# Recognition of a Uma2 family endonuclease by a helical minibinder

The target was a Uma2 family endonuclease from Agathobacter rectalis, or possibly one domain of it.

Target sequence: MCELPLTEQVHTIEEIYALPEEKRAELIDGQIYETEPPSILHQRISIALANKIADYIDSKKGNCKVFPAPLAVFLNNDNTTYVEPDISVICDNNKIDDRGCNGAPDMAIEIVSKSSQHMDYLIKLFKYRTAGVREYWIVNPMKRTVLVYIFGENEDSTQYVFEDDIPVGIYSDLTINLSELLN

Starting binder, 90 residues: QSLKEKLKSLLEEIFELLEELFDRITEDDEERFEEARAFTDEYHKLYMIVENEDFKDEEELEEALKKARELLKIVKEAKERWEEEEKEKQ

Folding the sequences together gives this model.
Amino acid sequence: MCELPLTEQVHTIEEIYALPEEKRAELIDGQIYETEPPSILHQRISIALANKIADYIDSKKGNCKVFPAPLAVFLNNDNTTYVEPDISVICDNNKIDDRGCNGAPDMAIEIVSKSSQHMDYLIKLFKYRTAGVREYWIVNPMKRTVLVYIFGENEDSTQYVFEDDIPVGIYSDLTINLSELLN
Amino acid sequence: QSLKEKLKSLLEEIFELLEELFDRITEDDEERFEEARAFTDEYHKLYMIVENEDFKDEEELEEALKKARELLKIVKEAKERWEEEEKEKQ
């Protein structure tokens, strides 16, 4: 199969579904961004975070749901933005259907790789903010940091290290300590 | 070109430069990372002015334009400095 280079053309969600089965990509404002296979450490962090949040939700008999990637998130009400957050917490179950999440999850977590820094720290920050995500975590395994945005009145971020007890802002009494979870 | 359109154009240019800065950051370069993150926080504040329809009056847009021009200058200067540092290390 002849692989054509990506262009400045505006692409659609249909084109994402037409990609070869082994390729994964995201679509932001009509631009395709191919994703890397995750590392072992990425996967360890992903499952540890998802389990911690799911256990918390169960303990409170809450209605939120936690999804690890891949999960299709149709972030905007248009045909030009399609993302697959590493972890999505969705508390409005009306957004969930057989395709995935229609609109913004309440919380999104991205686990950074070397190739995804500008995507996670810059591009997705603004897309999640404008779509209505309430809380956005950027987990950086290389630096062992977590950058937390709680979208609302405070436009500044809060940076933590993995050894911190990191409050999950959408919940009143959940903290996450990544160093302990990865032990 | 309206003030809002000028602001959007400046923000697009700043965004492209920020992408370039992040692409230059190596795994252990904490100083560059913190610099780029600080620029991103300033960019975010200006971006929200464009999205917030309540900041439509001309005076607020003029102030935002001034801040955007200052940010663009600082980001361009940082890019040039990073490029010179990389040449000196070779």
């Amino acid at each position: 199969m002849c692989e054509l280079p990506l262009t400045e053309q505006v692409h659609t969600i249909e084109e994402i579904y037409a990609l070869p089965e082994e390729k994964r990509a995201e679509l932001i404002d009509g631009q395709i961004y191919e994703t890397e296979p995750p590392s072992i450490l990425h996967q360890r962090i992903s499952i540890a975070l998802a389990n911690k949040i799911a256990d918390y939700i169960d303990s409170k008999k809450g209605n939120c749901k936690v999804f690890p990637a891949p999960l299709a998130v149709f972030l905007n009400n248009d045909n030009t933005t399609y993302v697959e957050p590493d972890i999505s917490v969705i508390c409005d179950n009306n957004k969930i259907d057989d395709r995935g999440c229609n609109g913004a999850p309440d919380m999104a977590i991205e686990i950074v790789s070397k190739s995804s820094q500008h995507m996670d720290y810059l591009i997705k920050l603004f897309k999640y903010r404008t779509a209505g995500v309430r809380e956005y975590w950027i987990v950086n395994p290389m630096k062992r940091t977590v950058l937390v945005y709680i979208f609302g009145e405070n436009e500044d971020s809060t940076q933590y290290v993995f050894e911190d007890d990191i409050p999950v802002g959408i919940y009143s009494d959940l903290t996450i300590n990544l160093s302990e979870l990865l032990n | 070109q309206s003030l809002k359109e000028k602001l959007k154009s400046l923000l697009e240019e700043i965004f492209e430069l920020l992408e370039e800065l992040f692409d230059r950051i190596t795994e252990d370069d904490e100083e560059r990372f913190e610099e780029a993150r600080a620029f991103t926080d300033e960019y975010h504040k200006l971006y929200m002015i464009v999205e917030n329809e309540d900041f439509k009056d001309e005076e607020e847009l003029e102030e935002a334009l001034k801040k955007a021009r200052e940010l663009l200058k600082i980001v361009k200067e940082a890019k040039e400095r990073w490029e010179e540092e990389e040449k000196e290390k070779q």

The site combined a helical stretch of the target, from Q117 to T130, with neighboring strands and loops bearing K143, Y149, E155 and D156. The binder met it with helices 1 and 2 and the loop between them. All structures and binding effects were calculated by a model, and none was measured. Each mutant was built from the template, the best design at that point, and compared with it.

## Helix 1 and the target's H118, Y121 and L122

The first mutant was F22->L + E34->D + K45->M. Binder F22 had rested against target H118, Y121 and L122, while E34 hydrogen-bonded to target Q159 and K45 grazed target D156. Predicted binding was weaker. The model found no reliable placement for the binder, so no new contacts could be assigned.

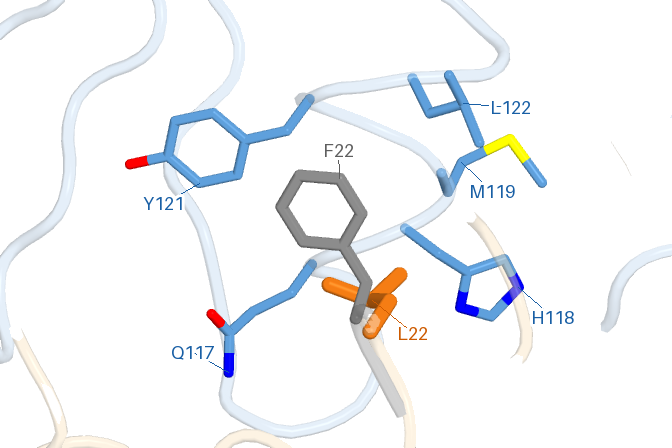
F22->L overlaid on the template's pose near target H118, Y121 and L122, with the old side chain gray, the new one orange and target residues blue. Only one of the repeated predictions is pictured each time, with dashes for its possible hydrogen bonds; only those that persist from model to model count as bonds in the text.

F22->T + Y43->K changed the same phenylalanine and a tyrosine that had lain against target F126. The calculation disfavored the pair and left the pose uncertain. Replacing two rings with polar side chains plausibly removed too much hydrophobic surface.

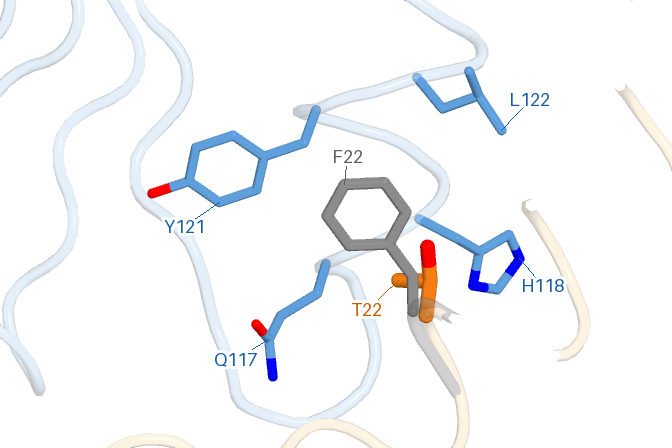
F22->T superimposed on the template's pose beside target H118, Y121 and L122.

In F22->N + E30->D, the second mutation shortened a glutamate that had formed a salt bridge with target K143. The predicted effect was negative, again without a dependable pose. Aspartate kept the charge with less reach, and asparagine was probably a poor partner for target Y121 and L122.

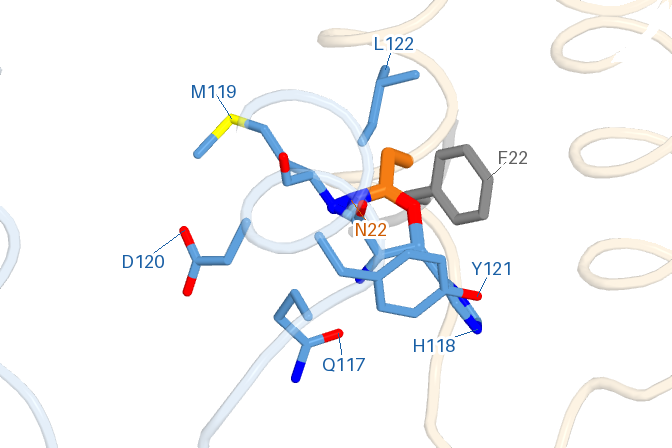
F22->N with target Q117, H118, Y121 and L122.

E19->D + F22->L + E30->A altered both of those positions along with E19, which had touched target H118 and L122. This mutant was inferior by the score and could not be placed with confidence. All three side chains had shrunk, and their effects could not be separated.

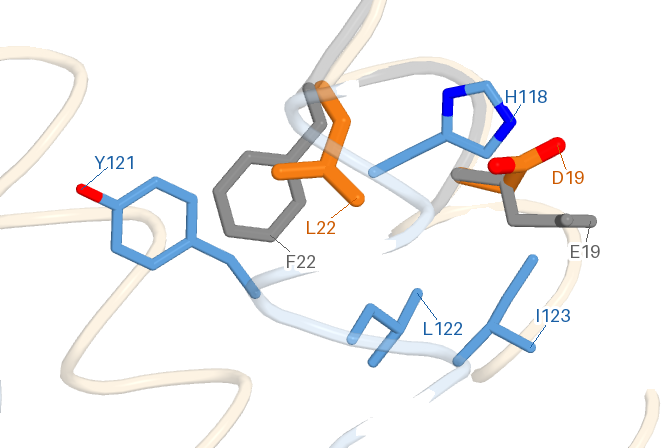
F22->L and E19->D laid onto the template's pose near target H118, Y121, L122 and I123.

F22->L + E34->R + E51->L involved the ring, the partner of target Q159 and a glutamate at the fringe of target T130. The result was a predicted loss with an unresolved pose. Every mutant so far had lost F22, which suggested a need for a large aromatic residue there, although that change was never made alone.

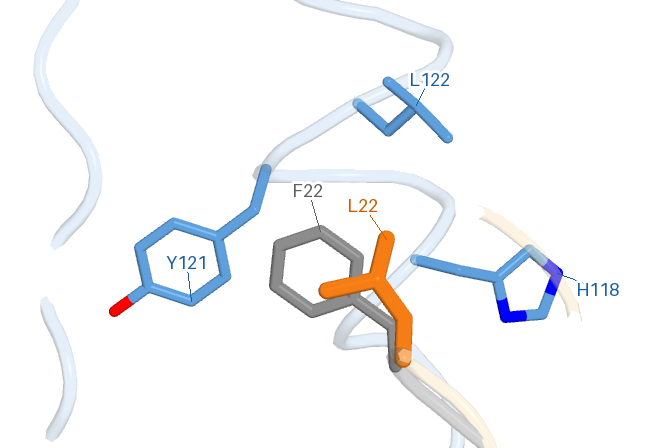
F22->L overlaid on the template's pose against target H118, Y121 and L122.

## Position 44 and the end of helix 1

H44->L replaced a helix 2 histidine that had contacted target F126, R129 and E155. Predicted binding was far stronger. Leucine kept F126 and E155 and also reached target L125 and Y149. It probably suited this largely hydrophobic recess better than histidine, whose polar nitrogens are costly to bury without partners. The mutant became the template.

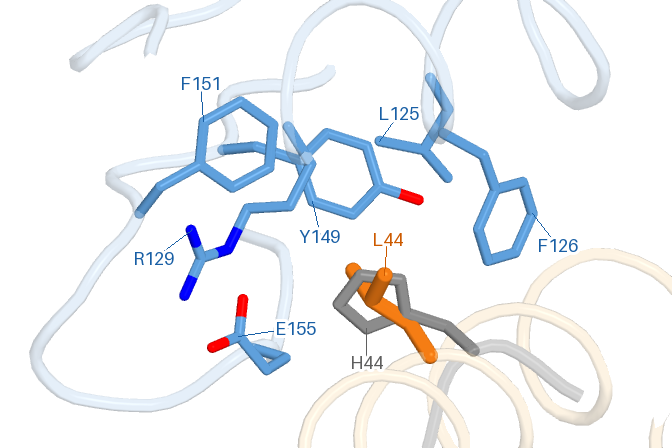
H44->L among target L125, F126, R129, Y149 and E155.

F22->W + I25->A enlarged the ring facing target H118, Y121 and L122 and trimmed a loop residue with no persistent target contact. The calculation favored the pair. W22 lay against target Q117, Y121 and L122, and both new residues made backbone hydrogen bonds to Q117. Binder E27 lost its salt bridge to target K114, and T40 drew away from target F126. The larger ring and smaller neighbor may together have fitted Q117 more closely, and both were carried forward.

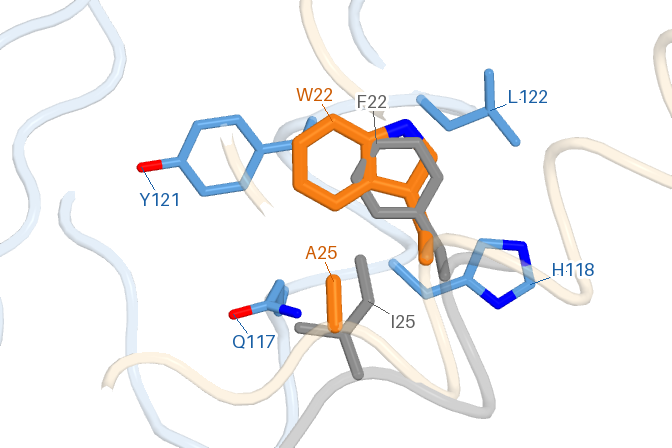
F22->W and I25->A beside target Q117, H118, Y121 and L122.

A25->R + L44->I changed the alanine bonded to target Q117 and the leucine then touching target L125, F126, R129, Y149 and E155. Predicted binding was weaker. I44 retained only L125 and F126, R25 made no lasting contact, and binder W22 and F33 both lost Q117. Isoleucine, branched nearer the backbone, may have filled the recess poorly, but the arginine could also have been responsible.

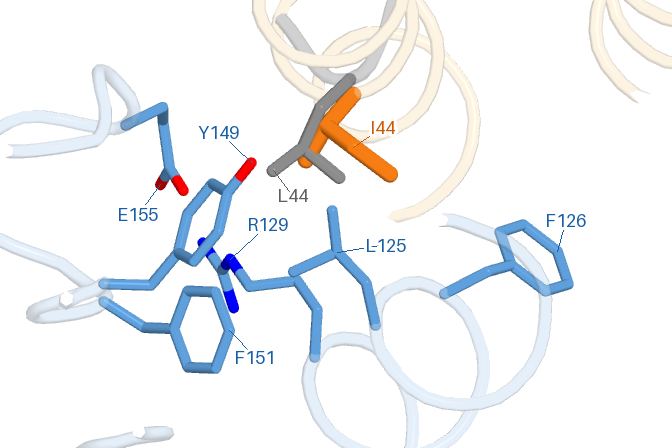
L44->I facing target L125, F126, R129, Y149 and E155.

## Polar contacts along the helices and loop

D23->L replaced an aspartate hydrogen-bonded to target H118. Predicted binding was essentially unchanged, and the template was retained. Leucine leaned on the histidine, so nonpolar contact apparently compensated for the bond.

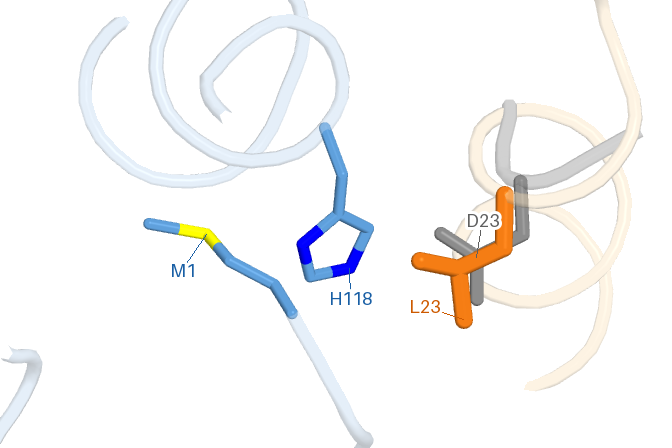
D23->L next to target H118.

E19->Y + D23->L + K67->A repeated that change and altered E19, which had bonded to target H118 and touched L122. K67, on helix 3, had no regular target contact. The predicted effect was neutral. Y19 covered target H118, L122 and I123, L23 met H118, and binder T40 regained target F126, while A67 stayed clear. The added contact brought no evident benefit, perhaps because hydrogen bonds were given up for it.

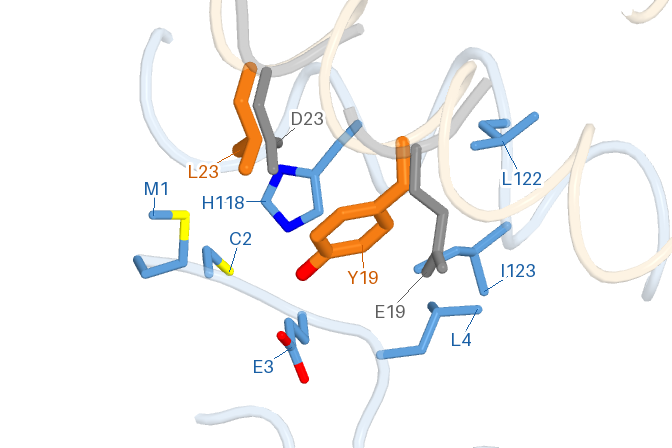
E19->Y and D23->L near target H118, L122 and I123.

E19->R + T40->I + E51->Q changed E19 again, together with a threonine skimming target Y121, L122, L125, F126 and Y149 and a glutamate resting on target T130. The predicted loss was large. I40 contacted target L122, but R19 and Q51 only brushed their partners. Binder L18 lost target L122, and the hydrogen bonds from W22 to target Q117 and D23 to target H118 disappeared. The bulkier isoleucine or the charge reversal may have displaced helix 1.

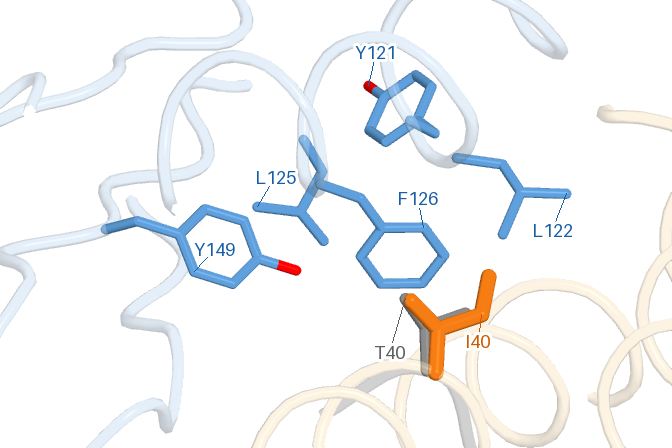
T40->I opposite target Y121, L122, L125, F126 and Y149.

E19->A + D41->R + K45->H removed the glutamate beside target H118 and two charged residues of helix 2. D41 had hydrogen-bonded to target Y149 and S157 despite the nearby like charge of D156, and K45 had paired with that same D156. The mutant was inferior by the score. R41 formed a salt bridge to D156 but lacked the bonds to Y149 and S157, while A19 and H45 made only glancing contact. New salt bridges, including one from binder E51 to target R129, apparently did not repay these losses.

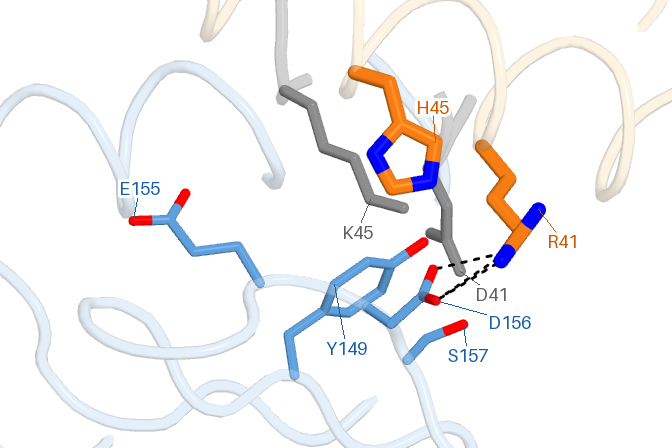
D41->R and K45->H with target Y149, E155, D156 and S157.

E27->S shortened a loop residue that had lain against target M142 and K143. The calculation was indifferent. Serine kept only K143, suggesting that neither the length nor the charge of glutamate mattered much here.

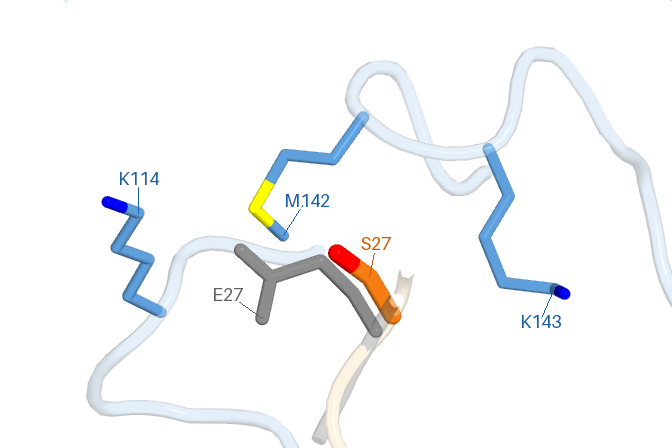
E27->S near target K114, M142 and K143.

A25->L + E34->A changed the residues hydrogen-bonded to target Q117 and Q159, respectively. Predicted binding stayed about level, and the template stood. L25 merely grazed Q117, A34 had no stable contact, and binder F33 lost Q117. Both bonds therefore seemed dispensable.

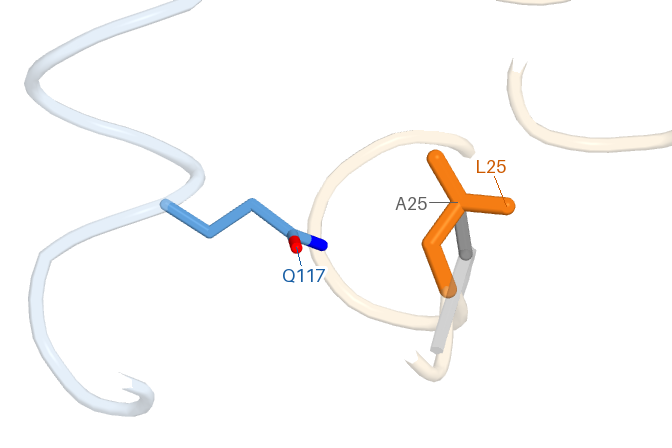
A25->L beside target Q117.

## Around the target's L122 and F126

In F15->L + E42->D + Y43->L, the outgoing rings had touched target L122 and F126, respectively, and E42 had sat near the like charge of target D156. The outcome was a predicted gain. L15 spanned both L122 and F126, L43 kept F126, and binder E19 reached target I123. D42 no longer approached the target. Closer leucine packing or reduced repulsion could have explained the gain, and all three mutations entered the template.

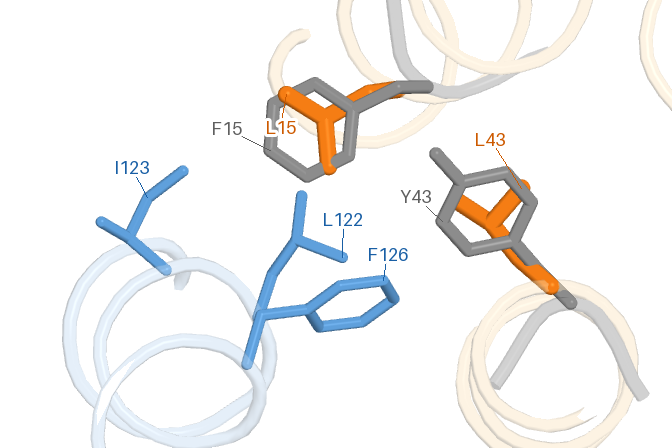
F15->L and Y43->L around target L122, I123 and F126.

E19->Y + R37->K + L43->F followed. E19 had touched target L122 and I123, R37 had contacted target L147 and bonded to S157, and L43 had met target F126. The predicted effect was negative. Y19 added a hydrogen bond to target H118 and F43 kept F126, while K37 held L147 but lost S157. Since Y19 had been tolerated earlier, the lost bond or the return of a ring at position 43 seemed a likelier cause.

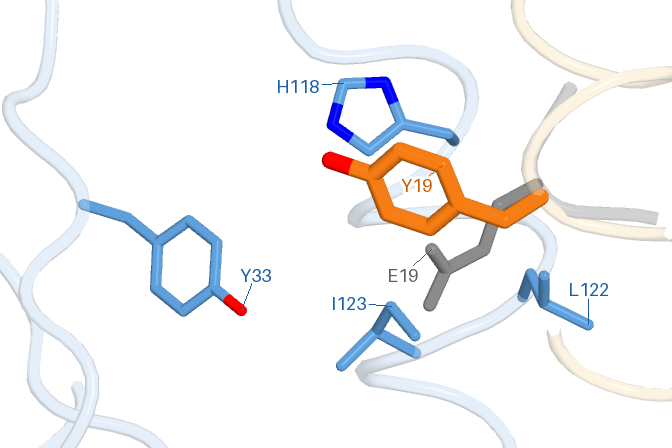
E19->Y with target H118, L122 and I123.

L15->M + E27->S altered the leucine spanning target L122 and F126 and the glutamate beside target M142 and K143. The two designs were comparable by the score, and the template was kept. M15 preserved both contacts, as suited a flexible nonpolar side chain, and S27 touched only M142.

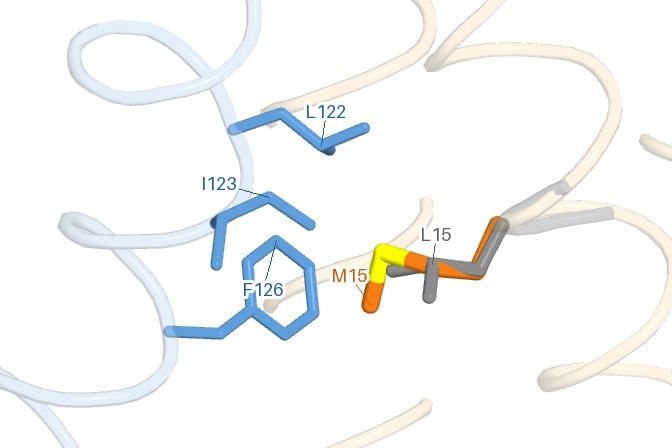
L15->M against target L122, I123 and F126.

L44->A + K45->N changed the leucine contacting target L125, F126, R129 and E155 and the lysine that touched E155 and paired with D156. Predicted binding was far weaker. A44 reached only F126, and binder Y47 lost target T130. N45 hydrogen-bonded to D156 and the E155 backbone in place of the salt bridge. An emptied recess was the probable cause, given the earlier effect of H44->L alone, though N45 may have contributed.

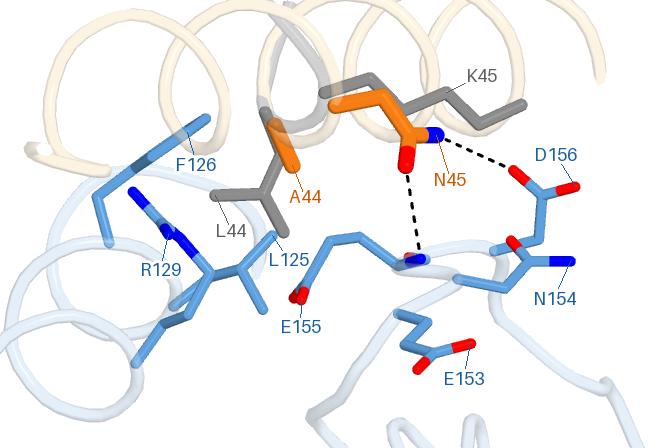
L44->A and K45->N facing target L125, F126, R129, E155 and D156.

## The assembled interface

The best design carried F15->L + F22->W + I25->A + E42->D + Y43->L + H44->L. Its interface was modelled with confidence, and its predicted binding was far stronger than that of the starting binder.

Final sequence: QSLKEKLKSLLEEILELLEELWDRATEDDEERFEEARAFTDDLLKLYMIVENEDFKDEEELEEALKKARELLKIVKEAKERWEEEEKEKQ

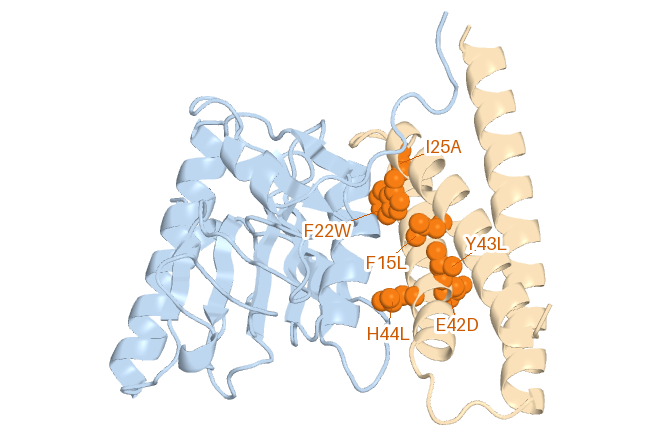
The whole final complex, with the target pale blue, the binder pale orange and side chains that differ from the start as orange spheres.

The predictions favored a binder anchored on the target's hydrophobic helical face. The clearest preference was for leucine at binder position 44, against target L125 and F126. Position 22 appeared to need a large aromatic residue over target Y121 and L122, with tryptophan favored in combination with A25. Leucine or methionine at 15 and leucine at 43 suited the surface around target L122 and F126.

Around this core, the favored designs kept binder D41 and R37 hydrogen-bonded to the target's Y149 and S157 region, and E30 and K45 paired with target K143 and D156, although none was tested alone. Binder positions 23, 27 and 34 were more permissive. The calculations argued against smaller nonaromatic residues at 22 and against histidine, alanine or isoleucine at 44. They also disfavored the combinations that put isoleucine at 40 or gave up the hydrogen bonds to target S157.